The starting design is a 117-residue nanobody that sits against a helix of its target, a bacterial DUF1064 domain-containing protein, and reaches onto a nearby loop and strands.

Target sequence: MKTPLRPRHKFHAKPTVNDGIRFASKKEAARYETLKLLQTAGEVLFFLRQTRFHLPGGTSWACDFLVFWADDHVSVEDVKGMRTEAFKRAKKQVEALYPIEIEEL

Starting design: EVQLVESGGGLVQPGGSLTLSCAASGFTFSRYLMAWYRQAPGKKRELVAYITTSGIAVYMKSVKGRFTISRDNAKNSVYLQMNSLRAEDTAVYYCAALGPGGPYDYWGQGTLVTVSS

Co-folded model of the target and the binder:
């Protein structure tokens, strides 16, 4: 039995819903569809959504997609249009603590 | 600058054939899954076929056995051979590159295929 998710906002453009998942933007939803195709095709082994990176002081930051590619690289993707000061701080902390580079899409 | 330029569209009678080409530049072509999509008037854009970086081709049911996708990494090009064309194949055909490690699906501007008597 599939339970549909409720829209986030009744006054804004409808959220994009793919596979029962609400996405905050069309760009994020489009990347999700691309990653699904790449996984089906064997180019991506698997990917995770909204993966948290734990930071000092009990805080965390979540990427939009953590992608495991068939050629053995891993990408941390953030599909956002805006670089807030909070984001800049989180990016610095994540990249200092984890052996990854955040890809801003 | 990334470019995908489709060509080869046109008017053809039912049962006829066309070859579409897509010339790519501005990225490492061999690292991208290449795909053809199409969009008929009033319909959603749909996947037609794709070809992996290793050359494995996969087709949607509606075109399997009639269409052949291929790639030439030396020429940075992907092709769609369309045989036994039907009126339902009438659409704008788009080349797409779907890739690793960064941006972004890249899309061409499309080429029109019209199948009509």
């Amino acid at each position: 039995m599939k339970t549909p998710l409720r829209p986030r906002h009744k006054f804004h453009a409808k959220p994009t819903v793919n596979d029962g998942i609400r996405f905050a933007s069309k760009k994020e939803a489009a990347r999700y569809e691309t990653l699904k195709l790449l996984q089906t095709a064997g180019e991506v082994l698997f990917f995770l959504r909204q993966t948290r990176f734990h930071l000092p002081g009990g805080t965390s930051w979540a990427c939009d997609f953590l992608v495991f590619w068939a050629d053995d690289h891993v990408s941390v993707e953030d599909v956002k249009g805006m670089r807030t000061e909070a984001f800049k701080r989180a990016k610095k902390q994540v990249e200092a603590l984890y052996p990854i580079e955040i890809e801003e899409l | 600058e990334v470019q995908l330029v489709e060509s080869g569209g046109g008017l053809v009678q039912p049962g006829g054939s066309l070859t579409l080409s897509c010339a790519a530049s501005g990225f490492t072509f061999s690292r991208y899954l290449m795909a053809w999509y199409r969009q008929a008037p009033g319909k959603k854009r749909e996947l037609v076929a794709y070809i992996t970086t290793s050359g494995i081709a996969v087709y949607m049911k509606s075109v399997k056995g009639r269409f052949t996708i291929s790639r030439d990494n030396a020429k940075n090009s992907v092709y769609l051979q369309m045989n036994s064309l039907r009126a339902e194949d009438t659409a704008v055909y788009y080349c797409a590159a779907l890739g690793p490690g960064g941006p972004y699906d890249y899309w061409g501007q499309g080429t029109l295929v019209t199948v009509s008597s």

All structures and effects on binding described here are computed predictions, not measurements. Residues are numbered sequentially along each chain, without an antibody scheme.

Binder L33, in CDR1, rests against target L38 and E43. In CDR2, Y50 lies on target L37 and A41, and T53 hydrogen bonds to target E43. CDR3 places L98 against target T34 and L38, P100 against target W69 and Y104 against target L105, while its D105 hydrogen bonds to target T34. Every mutation is made on the binder, in the best design so far, called the current lead.

The first variant, L33A, shortens the leucine that rests on target L38 and E43. Predicted affinity falls sharply. No reliable pose emerges, which suggests that a methyl group cannot replace the nonpolar surface that leucine offers the target helix.

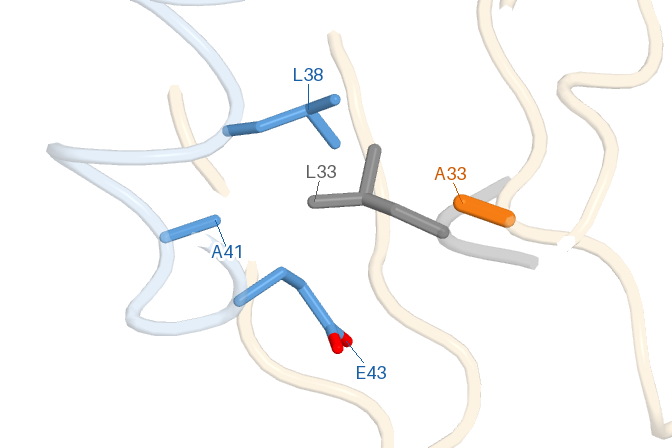
L33A is shown with the old side chain in gray, the new one in orange, and target L38, A41 and E43 in blue. These views use one predicted model apiece and draw its polar contacts as dashes; a bond that most other predictions lack is treated as absent in the text.

G102K replaces a CDR3 glycine that grazes target R31, E103 and L105. The computed effect on binding is positive, and the variant becomes the current lead. The lysine only brushes target E104, so contacts do not explain the gain. Replacing glycine may restrict the loop to more useful conformations.

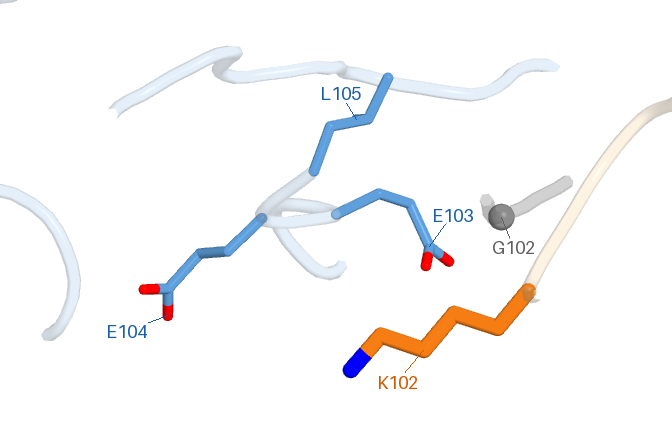
G102K is shown with target E103, E104 and L105.

T52S removes a methyl group from a CDR2 threonine in light contact with target A41 and E43. Binding is expected to decrease relative to the current lead. The serine skims only E43, and although binder L98 gains contact with target L38, binder G99 loses a backbone hydrogen bond to target R31. The methyl may help seat the binder as a whole.

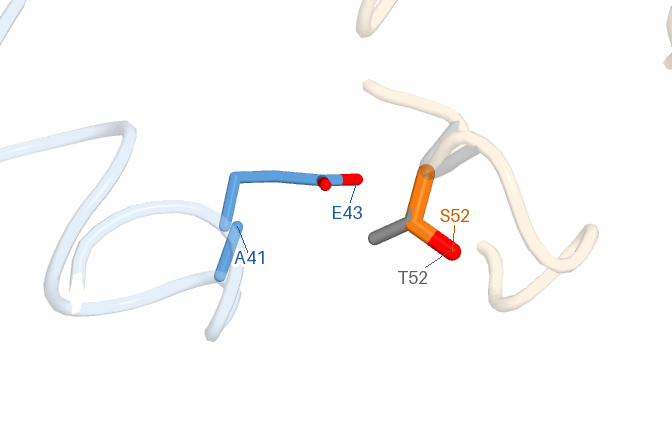
T52S is shown with target A41 and E43.

P100R exchanges the CDR3 proline lying against target W69 for arginine. This variant is predicted to bind better, and the current lead now carries G102K and P100R. The arginine keeps the W69 contact, adds one with target H73 and forms a salt bridge with target D71. Its long stem and positive tip appear well matched to aromatic rings beside an acid.

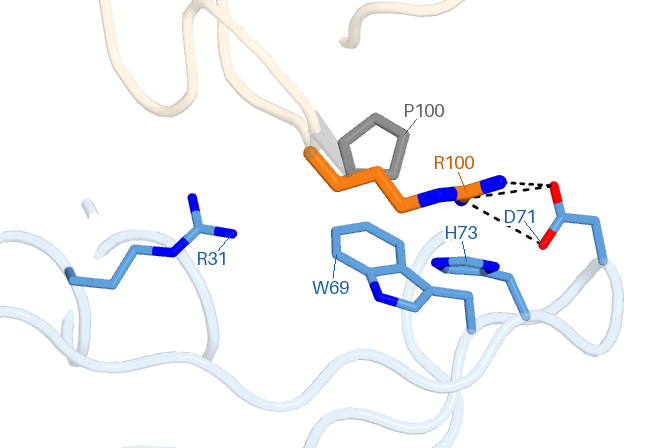
P100R is shown with target R31, W69, D71 and H73.

K102S puts a small, neutral residue in place of the lysine that brushes target E104. Predicted affinity stays about the same, and the lysine is retained. Serine makes no lasting target contact, and binder framework residue L47 loses its contact with target L37. The charge at position 102 therefore seems dispensable.

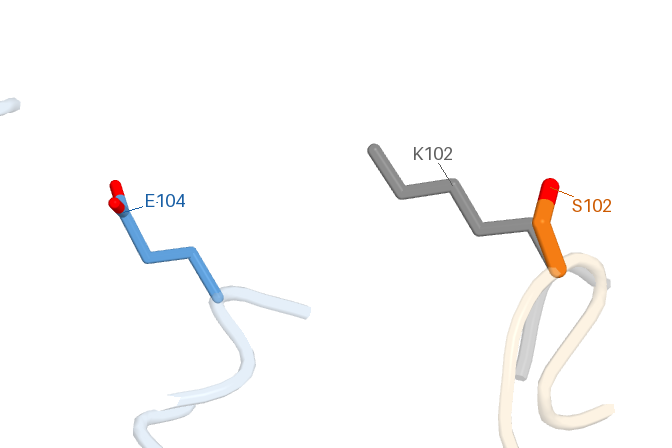
K102S is shown with target E104.

R100V substitutes valine for the arginine that engages target W69, D71 and H73. The modelled effect on binding is strongly negative. The pose shifts, bringing valine against target E43, binder L98 against target L37 and binder P103 against target E77 and E103, while binder G99 loses its bond to target R31. A short, branched, uncharged side chain apparently cannot hold CDR3 in place, and the new contacts do not compensate.

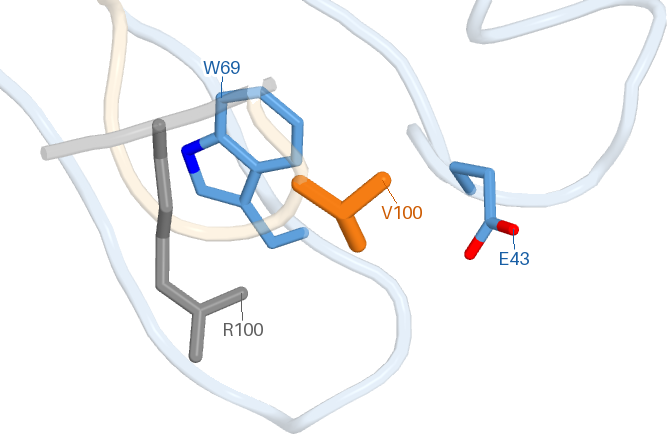
R100V is shown with target E43 and W69, the old binder being laid onto the new pose.

R100S replaces the same arginine, at target W69, D71 and H73, with serine. Binding is expected to weaken relative to the current lead. Serine still meets W69 and hydrogen bonds to H73, which may be why it costs less than valine. The lost salt bridge to D71 is a likely source of the deficit.

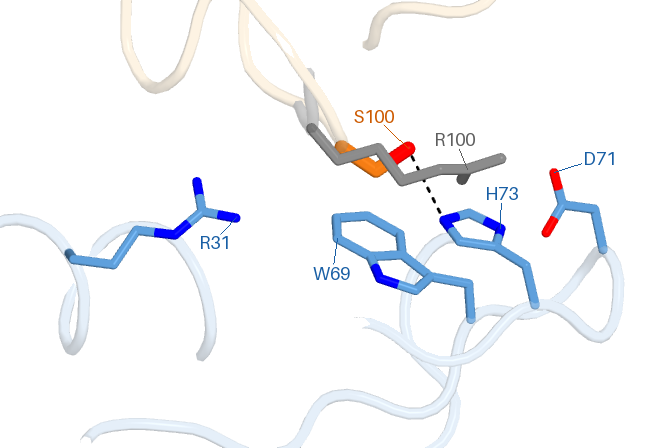
R100S is shown with target R31, W69, D71 and H73.

K102T places threonine where lysine lightly touches target E104. The variant is predicted to bind about as well as the current lead, which stays unchanged. Threonine finds no steady partner on the target. The similar results for lysine, serine and threonine suggest that the earlier gain comes from giving up glycine.

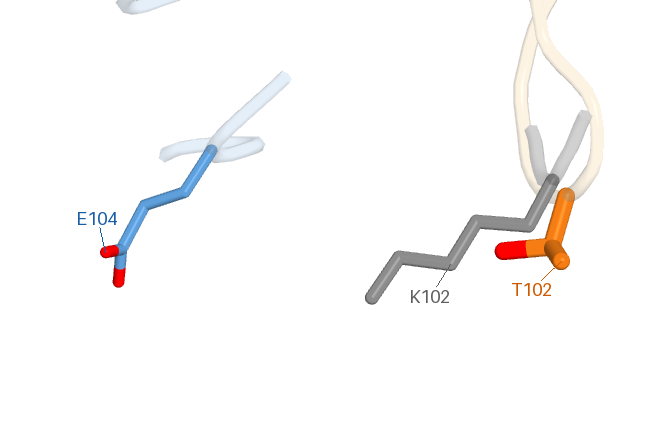
K102T is shown with target E104.

Y50L removes the CDR2 aromatic ring that covers target L37 and A41. Predicted affinity drops steeply. The binder can no longer be placed with confidence, so hydrophobicity alone seems insufficient here. This face of the helix probably needs the breadth and reach of the ring.

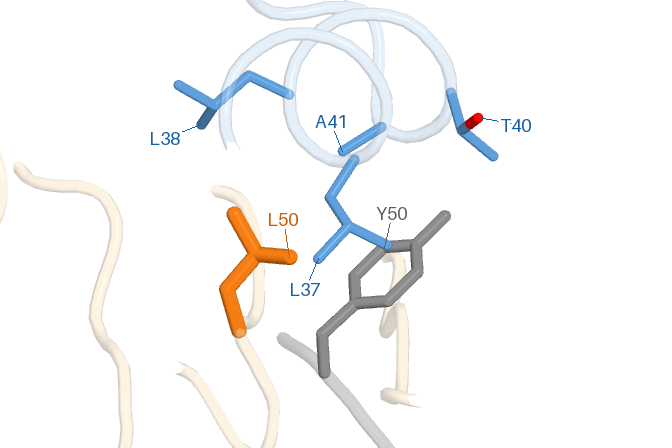
Y50L is shown with target L37, L38, T40 and A41.

T53R introduces a positive charge at the threonine that lies against target E43 and hydrogen bonds to it through both backbone and side chain. The computed effect on binding is negative. Arginine preserves the packing and the backbone bond but trades the side-chain hydrogen bond for a salt bridge. A flexible ion pair may be worth less here than a short, well-placed hydroxyl.

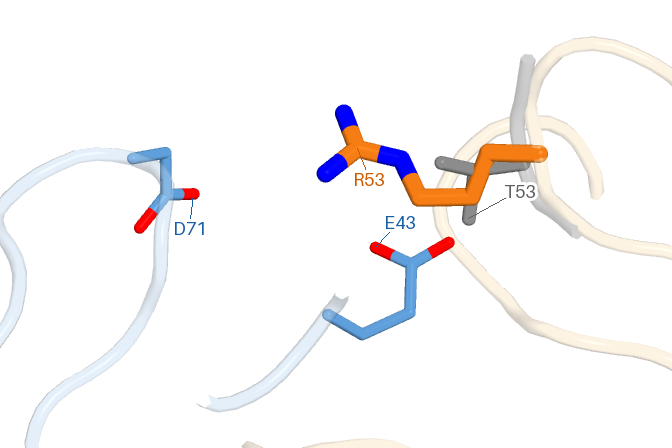
T53R is shown with target E43 and D71.

G99A adds a methyl group to the CDR3 glycine whose backbone bonds to target R31. Binding is expected to fall far below that of the current lead. No dependable pose is found. The loop may need backbone angles that favor glycine, or it may have no room for a side chain.

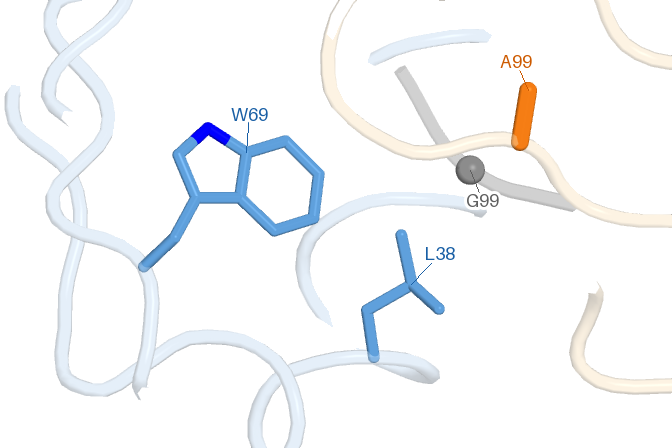
G99A is shown with target L38 and W69.

Y104E puts an acid in place of the CDR3 tyrosine, which in the current lead lies against target R31, E103 and L105. This variant is predicted to bind worse. The glutamate only grazes target K27 and L105, and its charge is plausibly unwelcome near target E103.

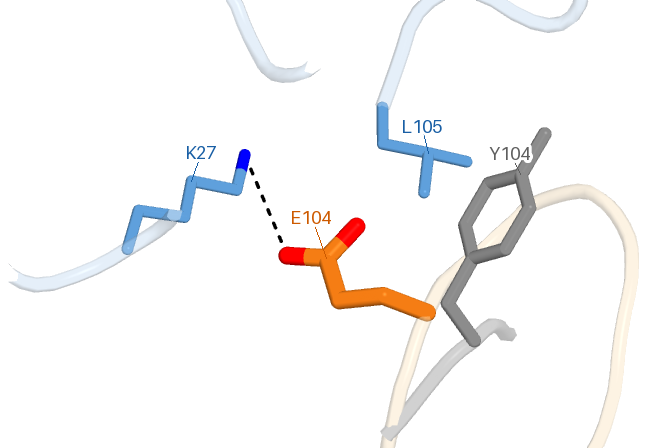
Y104E is shown with target K27 and L105, the old binder being laid onto the new pose.

T52I makes the threonine beside target A41 and E43 larger and wholly nonpolar. Predicted affinity goes down. Isoleucine touches the same residues just as lightly, leaving the loss unexplained by contacts. Taken with T52S, the result hints that both the shape and the hydroxyl of threonine matter.

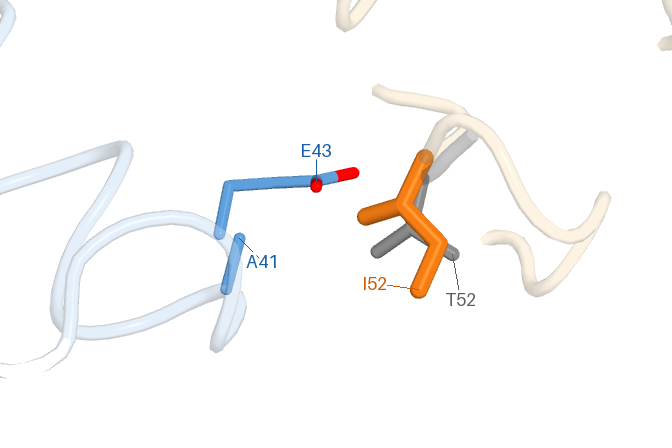
T52I is shown with target A41 and E43.

T53A trims the threonine that hydrogen bonds to target E43. The modelled effect on binding is negative. Alanine keeps only a faint contact with E43, and even the backbone bond disappears. Since arginine also falls short, the threonine hydroxyl is probably the valuable feature.

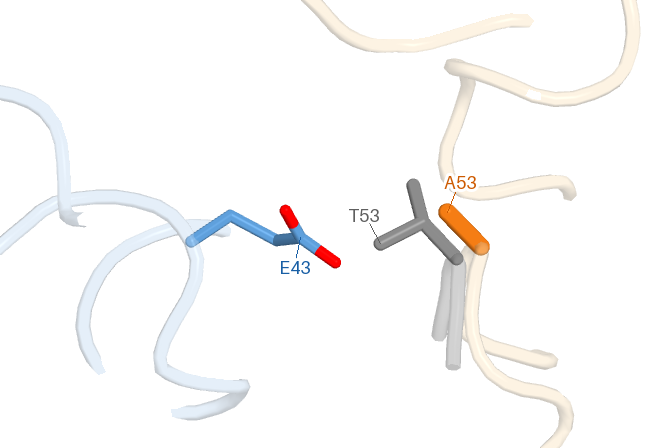
T53A is shown with target E43.

Y104S reduces the tyrosine lying on target R31, E103 and L105 to serine. Binding is expected to increase, and the mutation joins G102K and P100R in the current lead. Serine retains only the L105 contact, so added packing cannot account for the gain. A small, neutral residue may let the loop settle without the bulk of tyrosine or the charge of glutamate.

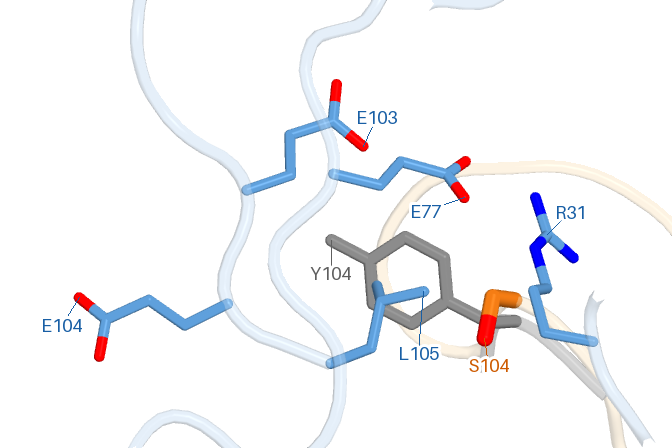
Y104S is shown with target R31, E77, E103, E104 and L105.

R100V is next made alongside S104, again removing the arginine held by target W69, D71 and H73. The variant is predicted to bind far worse. The pose shifts as before, with valine on target E43 and the same new contacts for binder L98 and P103. This time binder L33 and T53 lose their packing against E43, and T53 its backbone bond, suggesting that the arginine helps position the other loops too.

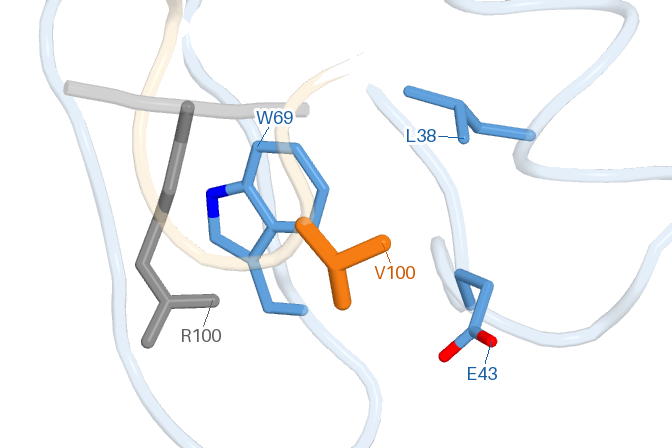
R100V is shown with target L38, E43 and W69, the old binder being laid onto the new pose.

G99L places a large nonpolar side chain on the glycine that bonds to target R31. Predicted affinity declines sharply. As with alanine, no convincing pose results. That a small and a large side chain fare alike points to a need for glycine itself.

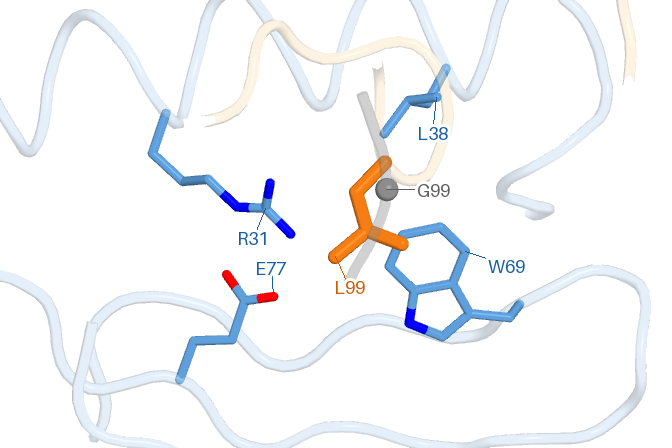
G99L is shown with target R31, L38, W69 and E77, the variant being laid onto the earlier design's pose.

S104L enlarges the serine that rests on target L105. The computed effect on binding is negative. Leucine reaches target R31 and E77 as well as L105, and binder G101 gains a backbone hydrogen bond to target E103, so the contacts alone would suggest the opposite. Nonpolar bulk among charged residues may crowd them or displace their water.

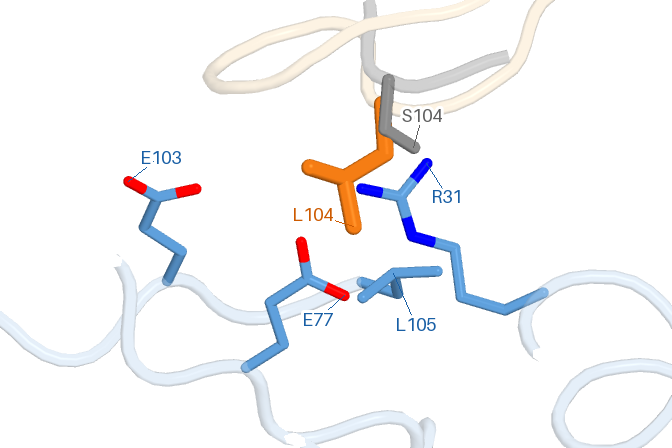
S104L is shown with target R31, E77, E103 and L105.

The best design overall carries P100R, G102K and Y104S. It is predicted to bind far better than the starting design, and its interface is modelled with confidence.

Final design: EVQLVESGGGLVQPGGSLTLSCAASGFTFSRYLMAWYRQAPGKKRELVAYITTSGIAVYMKSVKGRFTISRDNAKNSVYLQMNSLRAEDTAVYYCAALGRGKPSDYWGQGTLVTVSS

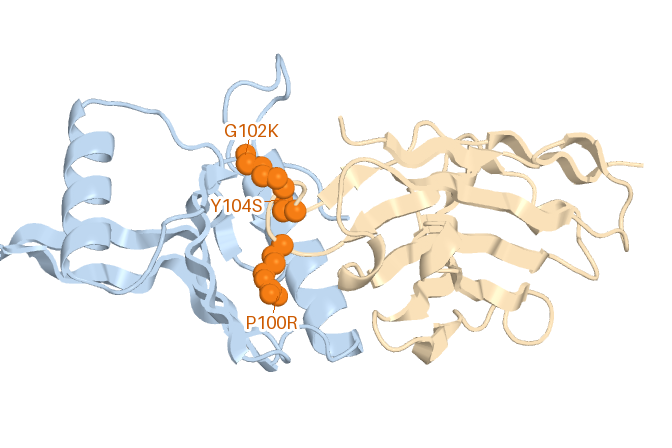
The final complex is shown with the target in pale blue, the binder in pale orange and the side chains that differ from the start as orange spheres.

Against this target, the predictions favor a binder that covers the helix, with leucine at position 33 on target L38 and a broad aromatic ring at position 50 on target L37 and A41. They also favor threonine at 52 and 53, the latter bonding to target E43, glycine at 99 for its backbone bond to target R31, and arginine at 100 to span target W69, D71 and H73. Binder L47, L98 and D105 contact the helix as well, with D105 forming a salt bridge to target R31, but their preferences are untested.

Position 102 does about equally well with lysine, serine or threonine in place of glycine, and position 104 does best with a small, neutral serine. The changes to avoid are smaller side chains at 33, 50 or 100, a side chain at 99, replacement of either CDR2 threonine, and bulk or negative charge at 104. An added contact or salt bridge does not by itself improve predicted binding.